# Fitting a nanobody to a rhodanese-like domain

The most distinctive residue of this site was a cysteine, seated in a loop just ahead of a helix. Around it lay a methionine, small glycines and alanines, and charged side chains of both signs. This patch belonged to our target, a rhodanese-like domain-containing protein from Nitrospinota.

The target sequence: MEHISADELHNRIATLSPEDLILDVRSPSEFNEGHIEGAQNTPHEEVTGEADSLKSHKTVYVHCKMGGRAKIAAEALQGAGLENIVCVSDGGMQRWIDMDWPVVK

The starting nanobody: QVQLQESGGGLVQPGGSLRLSCAASGRISSDYYFSWFRQAPGKEREFVATALGEGGRAFYADSVQGRFTVSRDNAKNTVYLQMNSLKPEDTAVYYCAIDRIEEDDGLERYWGQGTQVTVSS

Predicted complex (target, then binder):
Amino acid sequence: MEHISADELHNRIATLSPEDLILDVRSPSEFNEGHIEGAQNTPHEEVTGEADSLKSHKTVYVHCKMGGRAKIAAEALQGAGLENIVCVSDGGMQRWIDMDWPVVK
Amino acid sequence: QVQLQESGGGLVQPGGSLRLSCAASGRISSDYYFSWFRQAPGKEREFVATALGEGGRAFYADSVQGRFTVSRDNAKNTVYLQMNSLKPEDTAVYYCAIDRIEEDDGLERYWGQGTQVTVSS
Repeated sequence: MEHISADELHNRIATLSPEDLILDVRSPSEFNEGHIEGAQNTPHEEVTGEADSLKSHKTVYVHCKMGGRAKIAAEALQGAGLENIVCVSDGGMQRWIDMDWPVVK
Repeated sequence: QVQLQESGGGLVQPGGSLRLSCAASGRISSDYYFSWFRQAPGKEREFVATALGEGGRAFYADSVQGRFTVSRDNAKNTVYLQMNSLKPEDTAVYYCAIDRIEEDDGLERYWGQGTQVTVSS
């Protein structure tokens, strides 16, 4: 499973296709306070319930605040048979906010 | 530092059962996640199951869904993996891992030494 930093995700954002998905595994309240445009929110405790729908994407980029929840979620999704996961395991929305990168509400 | 000790591995016939234990020493909070991984010869370590914190939720790999059950005893800082209907494909070294998610969503992971499970006729 590929692991990238928040900085690498940011570098890729402009080149993602409509078939790619950014999956934000933070809580709904954290998501509602600000998230990456176009991201889908599924809390990390619930990700395997979305496994079948997530398989339909080309690449699923899993991120959270700092990488901890993303690692747990990505491992569970890979165990559920997903082969299209990229784990944002170094940084996340905190890095996004610290770098003043665009967020939406 | 947290130290982990797995036990309960061994040799079993196909269709048999084993129960693995993973005891944690040191200070453990109830917010820690316990996970099981396994590594077969010549393969990468793969996810088996995670016991999420309190609340009883768990994740399972598709290959073990319905056959394996993870549980935890927070009073003993111990997690269990009940393995039923064992198959030769389940032969591996099984590793316990504990994950601490820091308040700032950082992750610290600690690994056990592993316990061998062999399923063969």

Every structure here was predicted, and every verdict on binding was computed from those models rather than measured. Numbering runs sequentially along each chain and follows no antibody scheme.

At the start, the nanobody used its three variable loops, CDR1 to CDR3, along with its framework. Its Y33 met target H44 and I72, its F37, F47 and F59 lay around target E75 and A76, and its CDR3 reached the stretch from target K65 to E75. A script chose substitutions in the binder, building each variant on the best design so far, which we'll call the baseline.

## 1. Y33I

Y33I, in CDR1, was computed to be neutral, so the starting design remained the baseline. Tyrosine had hydrogen-bonded to target H44 and rested against both H44 and I72. Isoleucine kept only the I72 contact, which suggested that a sizeable nonpolar side chain could manage here without the hydrogen bond.

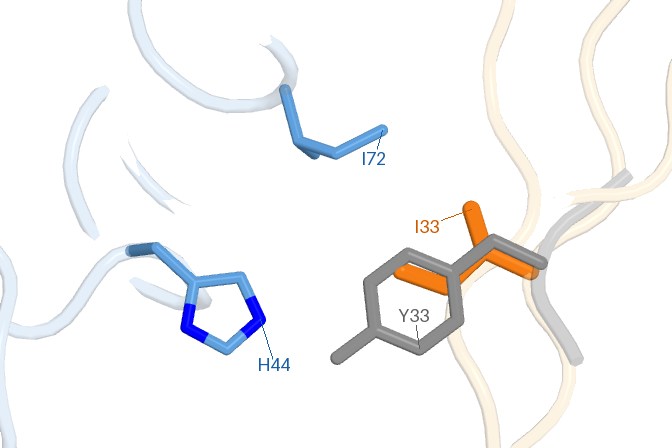
Y33I beside target H44 and I72, with the old side chain in gray, the new one in orange and target residues in blue. The close-ups each come from a single predicted structure, whose polar contacts are dashed; the text follows the consensus of the predictions, so the two can differ.

## 2. F34M

Next door in CDR1, F34M was computed to be favorable and entered the baseline. Neither side chain held a lasting contact with the target. Elsewhere, binder L52 lost its packing against target E45, as did binder F59 against target V47. The flexible methionine may have let the nanobody settle differently, but the contacts did not explain the gain.

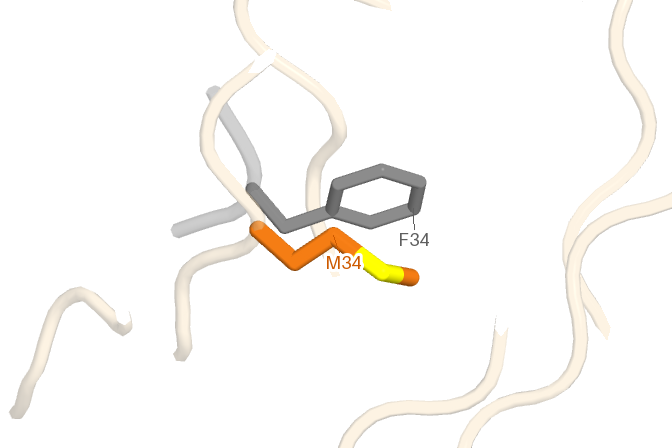
F34M, with no target residue near enough to be drawn.

## 3. G106R

In CDR3, G106R was computed to be unfavorable and was set aside. Glycine had only grazed target G68, and arginine merely brushed M66 and G68. Glycine allows backbone shapes that other residues find costly, so this loop may have given up freedom for little in return.

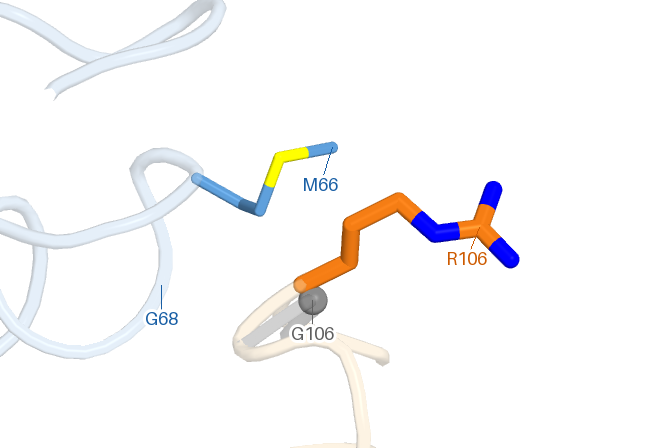
G106R near target M66 and G68.

## 4. D104I

The computed effect of D104I was negligible, and the baseline stood. This CDR3 position skimmed target M66 as either aspartate or isoleucine, although binder L107 picked up contact with target G68. With a charged and a greasy residue faring alike, the position seemed peripheral.

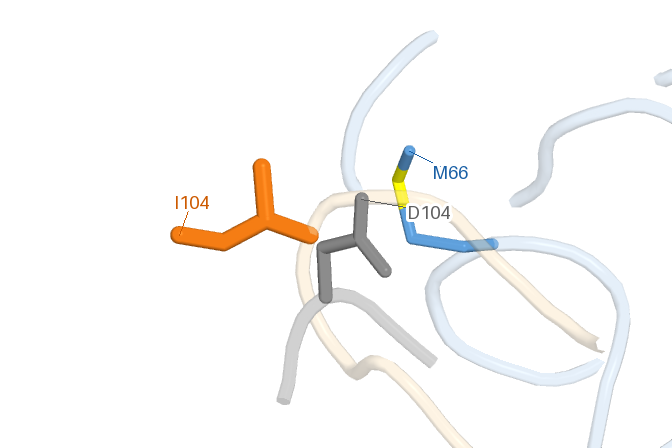
D104I next to target M66.

## 5. E108R

Reversing a CDR3 charge with E108R was computed to be unfavorable, so glutamate stayed. Neither residue engaged the target steadily, and binder F59 actually gained contact with target V47. The contacts left this loss unexplained.

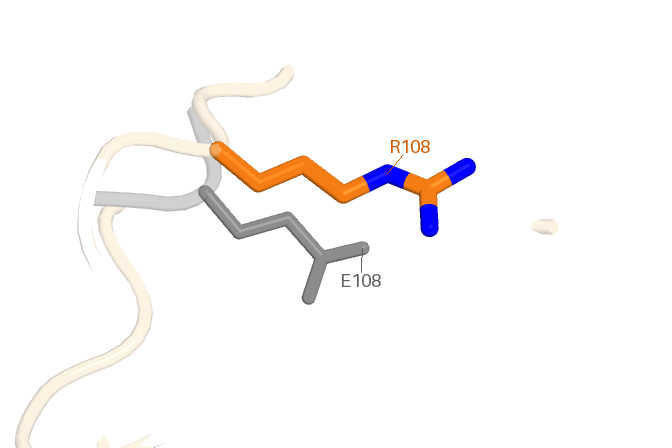
E108R, with the old binder laid onto the new pose and no target residue close enough to show.

## 6. G106T

G106T was computed to be unfavorable and was dropped. Where glycine had just reached target G68, threonine settled against M66, so an added contact did not ensure a gain. As with arginine, the cost may have been the loss of glycine's flexibility in this version of the binder.

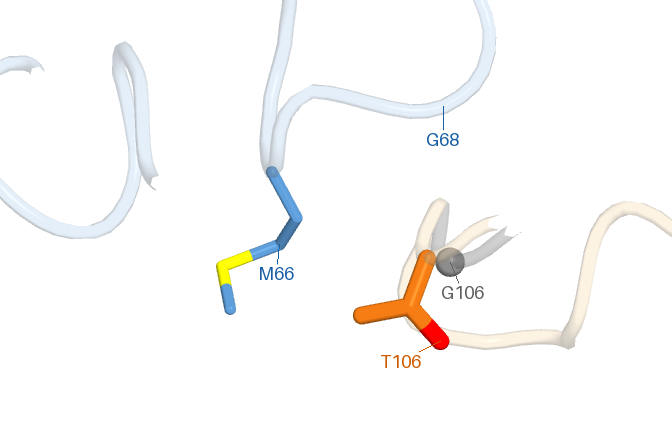
G106T alongside target M66 and G68.

## 7. R57W, D99F and L107Y

Together, R57W, D99F and L107Y were computed to be strongly unfavorable, and none was kept. In the baseline, R57 of CDR2 lay against target E45. In CDR3, D99 touched target I72, and L107 covered target K71 and I72. The variant could not be placed reliably on the target. Three new aromatic side chains may have crowded the interface, but we cannot single one out.

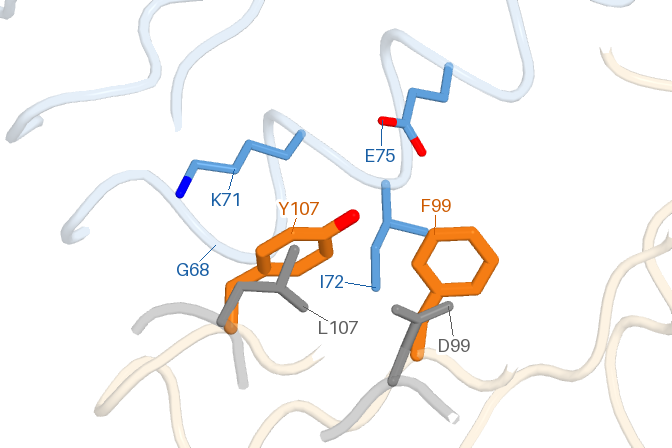
L107Y and D99F among target G68, K71, I72 and E75.

## 8. D99F, I101V and R109Y

The CDR3 trio D99F, I101V and R109Y was also computed to be highly unfavorable, leaving the baseline unchanged. Beforehand, binder D99 touched target I72, binder I101 leaned on target R69, and binder R109 formed a salt bridge with target E75. Afterward, no trustworthy arrangement emerged. Tyrosine cannot make that salt bridge, and D99F was shared with the previous variant, but neither suspect was isolated here.

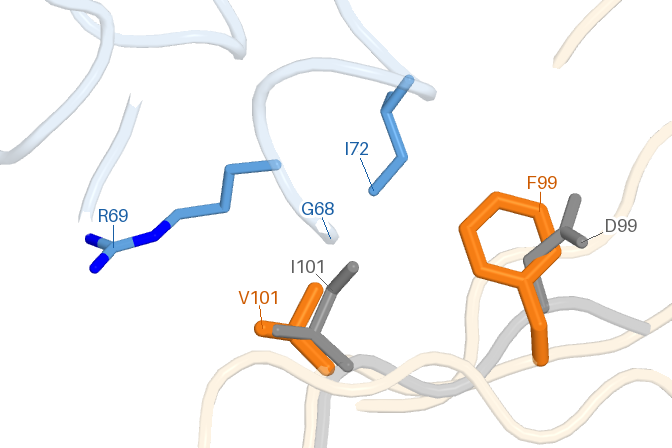
I101V and D99F near target G68, R69 and I72.

## 9. L52P

A single CDR2 substitution, L52P, was computed to be sharply unfavorable and was discarded. Leucine had made only glancing contact with target E45, yet with proline the binder's placement became uncertain. Proline restricts the backbone and lacks an amide hydrogen, so it plausibly disturbed the structure supporting CDR2.

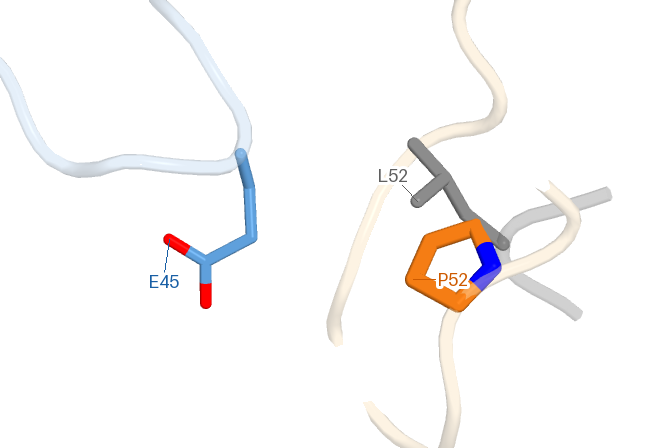
L52P beside target E45.

## 10. D31N, G53D and G106R

The combination of D31N, G53D and G106R was computed to be favorable, and all three joined F34M in the baseline. Position 31 in CDR1 and position 53 in CDR2 had no stable target contact before or after. Binder R106 now lay against target M66, and binder L107 gained contact with target G68.

Remember that G106R alone had been unfavorable. Its companions may have helped the arginine fit, or simply outweighed its cost, so the credit belonged to the set.

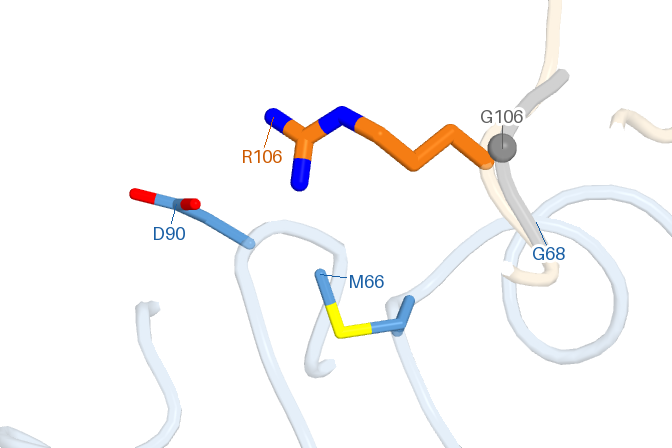
G106R with target M66, G68 and D90.

## 11. R109K

R109K was computed to be unfavorable, and arginine kept its place in CDR3. Lysine preserved the positive charge but lost the salt bridge to target E75. Binder F47 gained contact with E75, while binder R106 and L107 slipped off target M66 and G68, respectively. Arginine's longer reach and forked hydrogen-bonding tip probably suited this glutamate better.

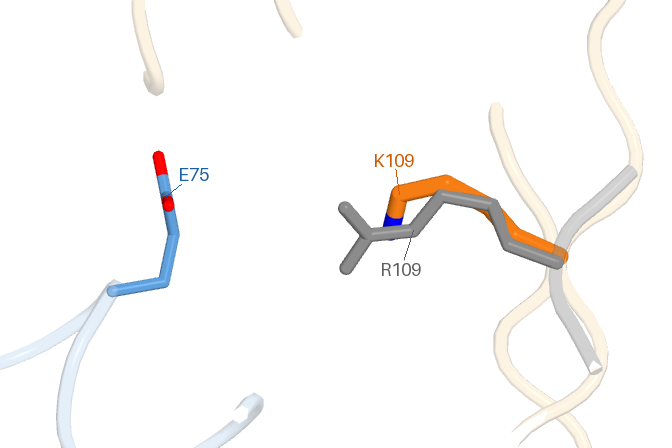
R109K opposite target E75.

## 12. D99G

D99G made essentially no computed difference and was not carried forward. In this baseline, the CDR3 aspartate sat close to target E75, negative beside negative. Glycine removed that pairing but offered no steady contact, so any relief may have been offset by losing the side chain.

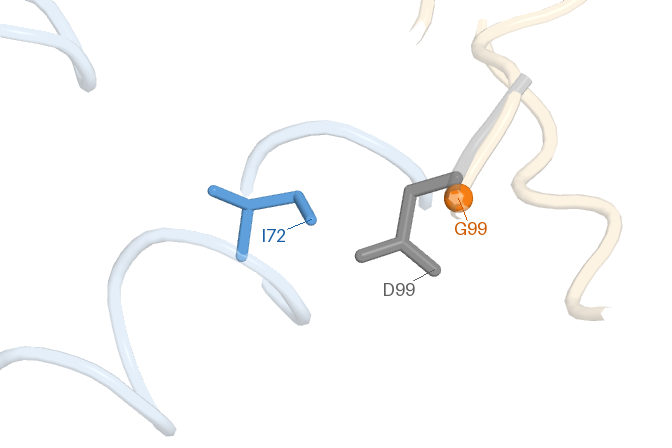
D99G near target I72.

## 13. I101L, R106G and R109Y

Combining I101L, R106G and R109Y was computed to be very unfavorable, and the baseline held. The original CDR3 residues had met target G68, M66 and E75, respectively, whereas the variant had no dependable position on the target. Losing the E75 salt bridge probably contributed, given R109K, although the other substitutions could have mattered too.

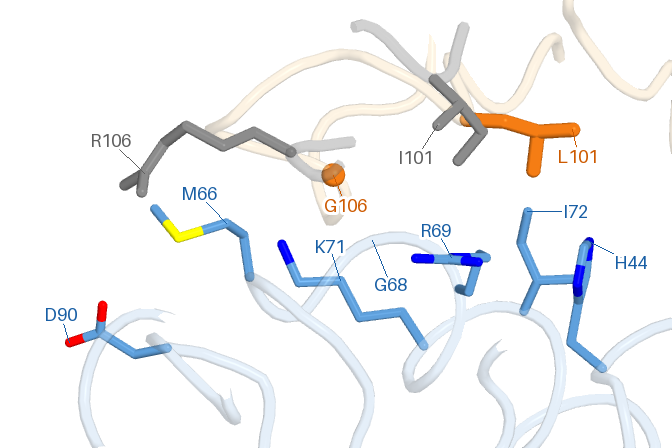
I101L and R106G, laid onto the earlier design's pose, amid target residues including M66, G68, R69 and I72.

## 14. Y33A

Back in CDR1, Y33A was computed to be strongly unfavorable and was rejected. Alanine lost the hydrogen bond to target H44 and the packing against H44 and I72. Compare isoleucine, which had kept the I72 contact and been tolerated in the starting design. Although the baselines differed, the pair suggested that bulk mattered more than the hydrogen bond.

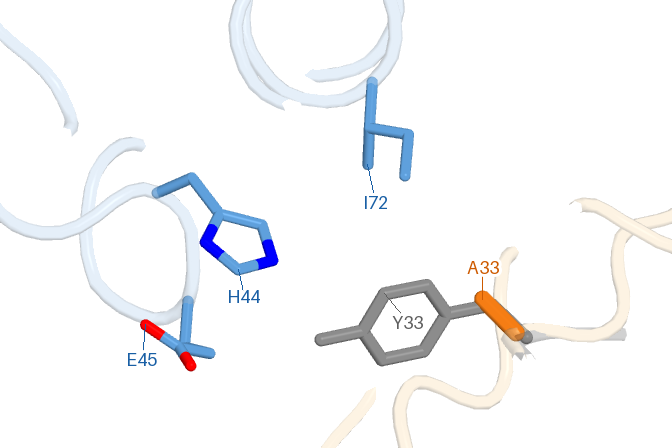
Y33A facing target H44, E45 and I72.

## 15. D105G

For D105G, the computed outcome was unfavorable, so aspartate remained. This CDR3 residue had nestled against target K65, M66 and R69, just past the cysteine, C64. It had hydrogen-bonded to the backbone of K65 and M66 and formed a salt bridge with R69. Glycine retained only the backbone-to-backbone hydrogen bond with target G68. Backbone amides beside an arginine make a natural cradle for a carboxylate, and emptying it was the likely cost.

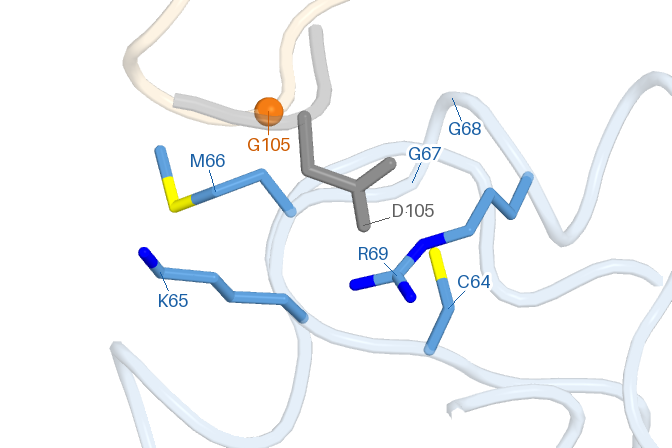
D105G against the target stretch from C64 to R69.

## 16. Y33N, D105I and R106K

The variant carrying Y33N, D105I and R106K was computed to be heavily unfavorable and went no further. Binder N33 only brushed target H44 and I72. Binder I105 gave up aspartate's hydrogen bonds and salt bridge, scarcely reaching target M66. At position 106, lysine traded contact with M66 for a salt bridge to target D90. Meanwhile, target I72 gained binder D99 as a partner and lost L107. The new contacts apparently could not repay the combined losses.

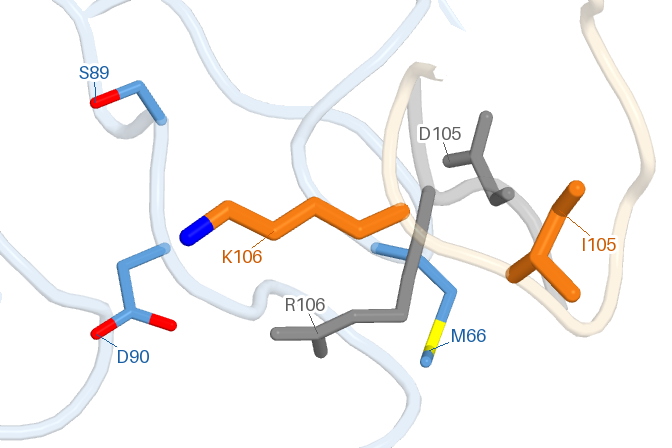
D105I and R106K near target M66, S89 and D90, with the old binder laid onto the new pose.

## 17. D99N

D99N was computed to be favorable and became part of the baseline. Aspartate had held a like charge near target E75, whereas asparagine, similar in size but neutral, rested against target I72. Glycine had also removed the charge without benefit, so the gain probably came from shedding the charge while keeping a side chain that could pack.

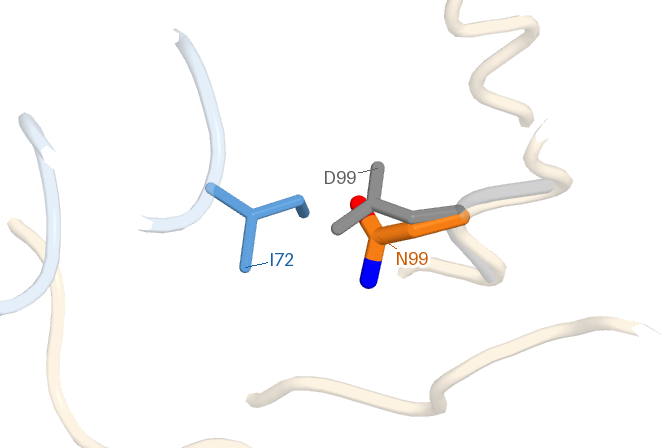
D99N beside target I72.

## 18. I101E

I101E, in CDR3, was computed to be severely unfavorable, and isoleucine was retained. It had lain against target G68, where the lack of a side chain exposes the helix backbone. Glutamate lost that contact and only grazed target R69, forming no salt bridge, while binder F59 gained contact with target I72. Placing a poorly paired charge at a packing position was a likely penalty.

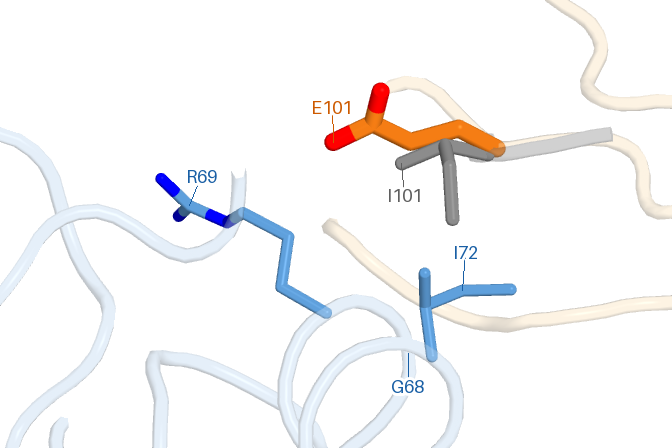
I101E near target G68, R69 and I72.

## 19. L52R, D105A and R109L

As a group, L52R, D105A and R109L were computed to be strongly unfavorable and were not adopted. In the baseline, L52 of CDR2 skimmed target E45, while in CDR3, D105 filled the cradle by target R69 and R109 paired with target E75. The variant yielded no reliable complex. Removing both salt-bridging side chains plausibly hurt, though the share due to L52R was unknown.

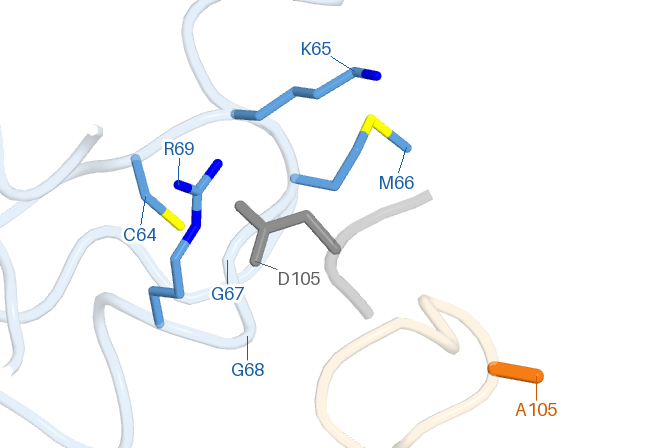
D105A, laid onto the earlier design's pose, beside target C64 through R69.

## What the predictions favored

The best design was variant 17, computed to be far more favorable than the start, with a confidently predicted interface. It carried D31N, F34M, G53D, D99N and G106R.

Its sequence: QVQLQESGGGLVQPGGSLRLSCAASGRISSNYYMSWFRQAPGKEREFVATALDEGGRAFYADSVQGRFTVSRDNAKNTVYLQMNSLKPEDTAVYYCAINRIEEDDRLERYWGQGTQVTVSS

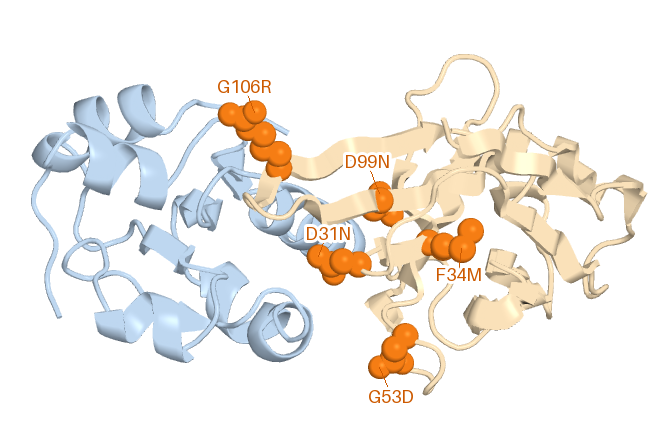
The whole final complex, with the target in pale blue, the binder in pale orange and side chains changed from the start as orange spheres.

So what did this target want from a binder? The predictions favored an aspartate at 105 for the backbone cradle and target R69, and an arginine at 109 for target E75. They preferred a bulky residue at 33 near target H44 and I72, a nonpolar one at 101 against target G68, and a neutral asparagine at 99 against target I72. Methionine at 34 helped without steady contact, and arginine at 106 was favored only in company with N31 and D53.

Binder L107 covered target K71 and I72, while binder F37, F47, F59, A61 and D62 extended the modelled interface along target E75 to A80, although none of these was tested alone.

The predictions argued against shrinking binder position 33 to alanine, stripping the carboxylate from 105, or replacing R109, even with lysine. They also disfavored proline at 52, glutamate at 101, threonine at 106 and arginine at 108.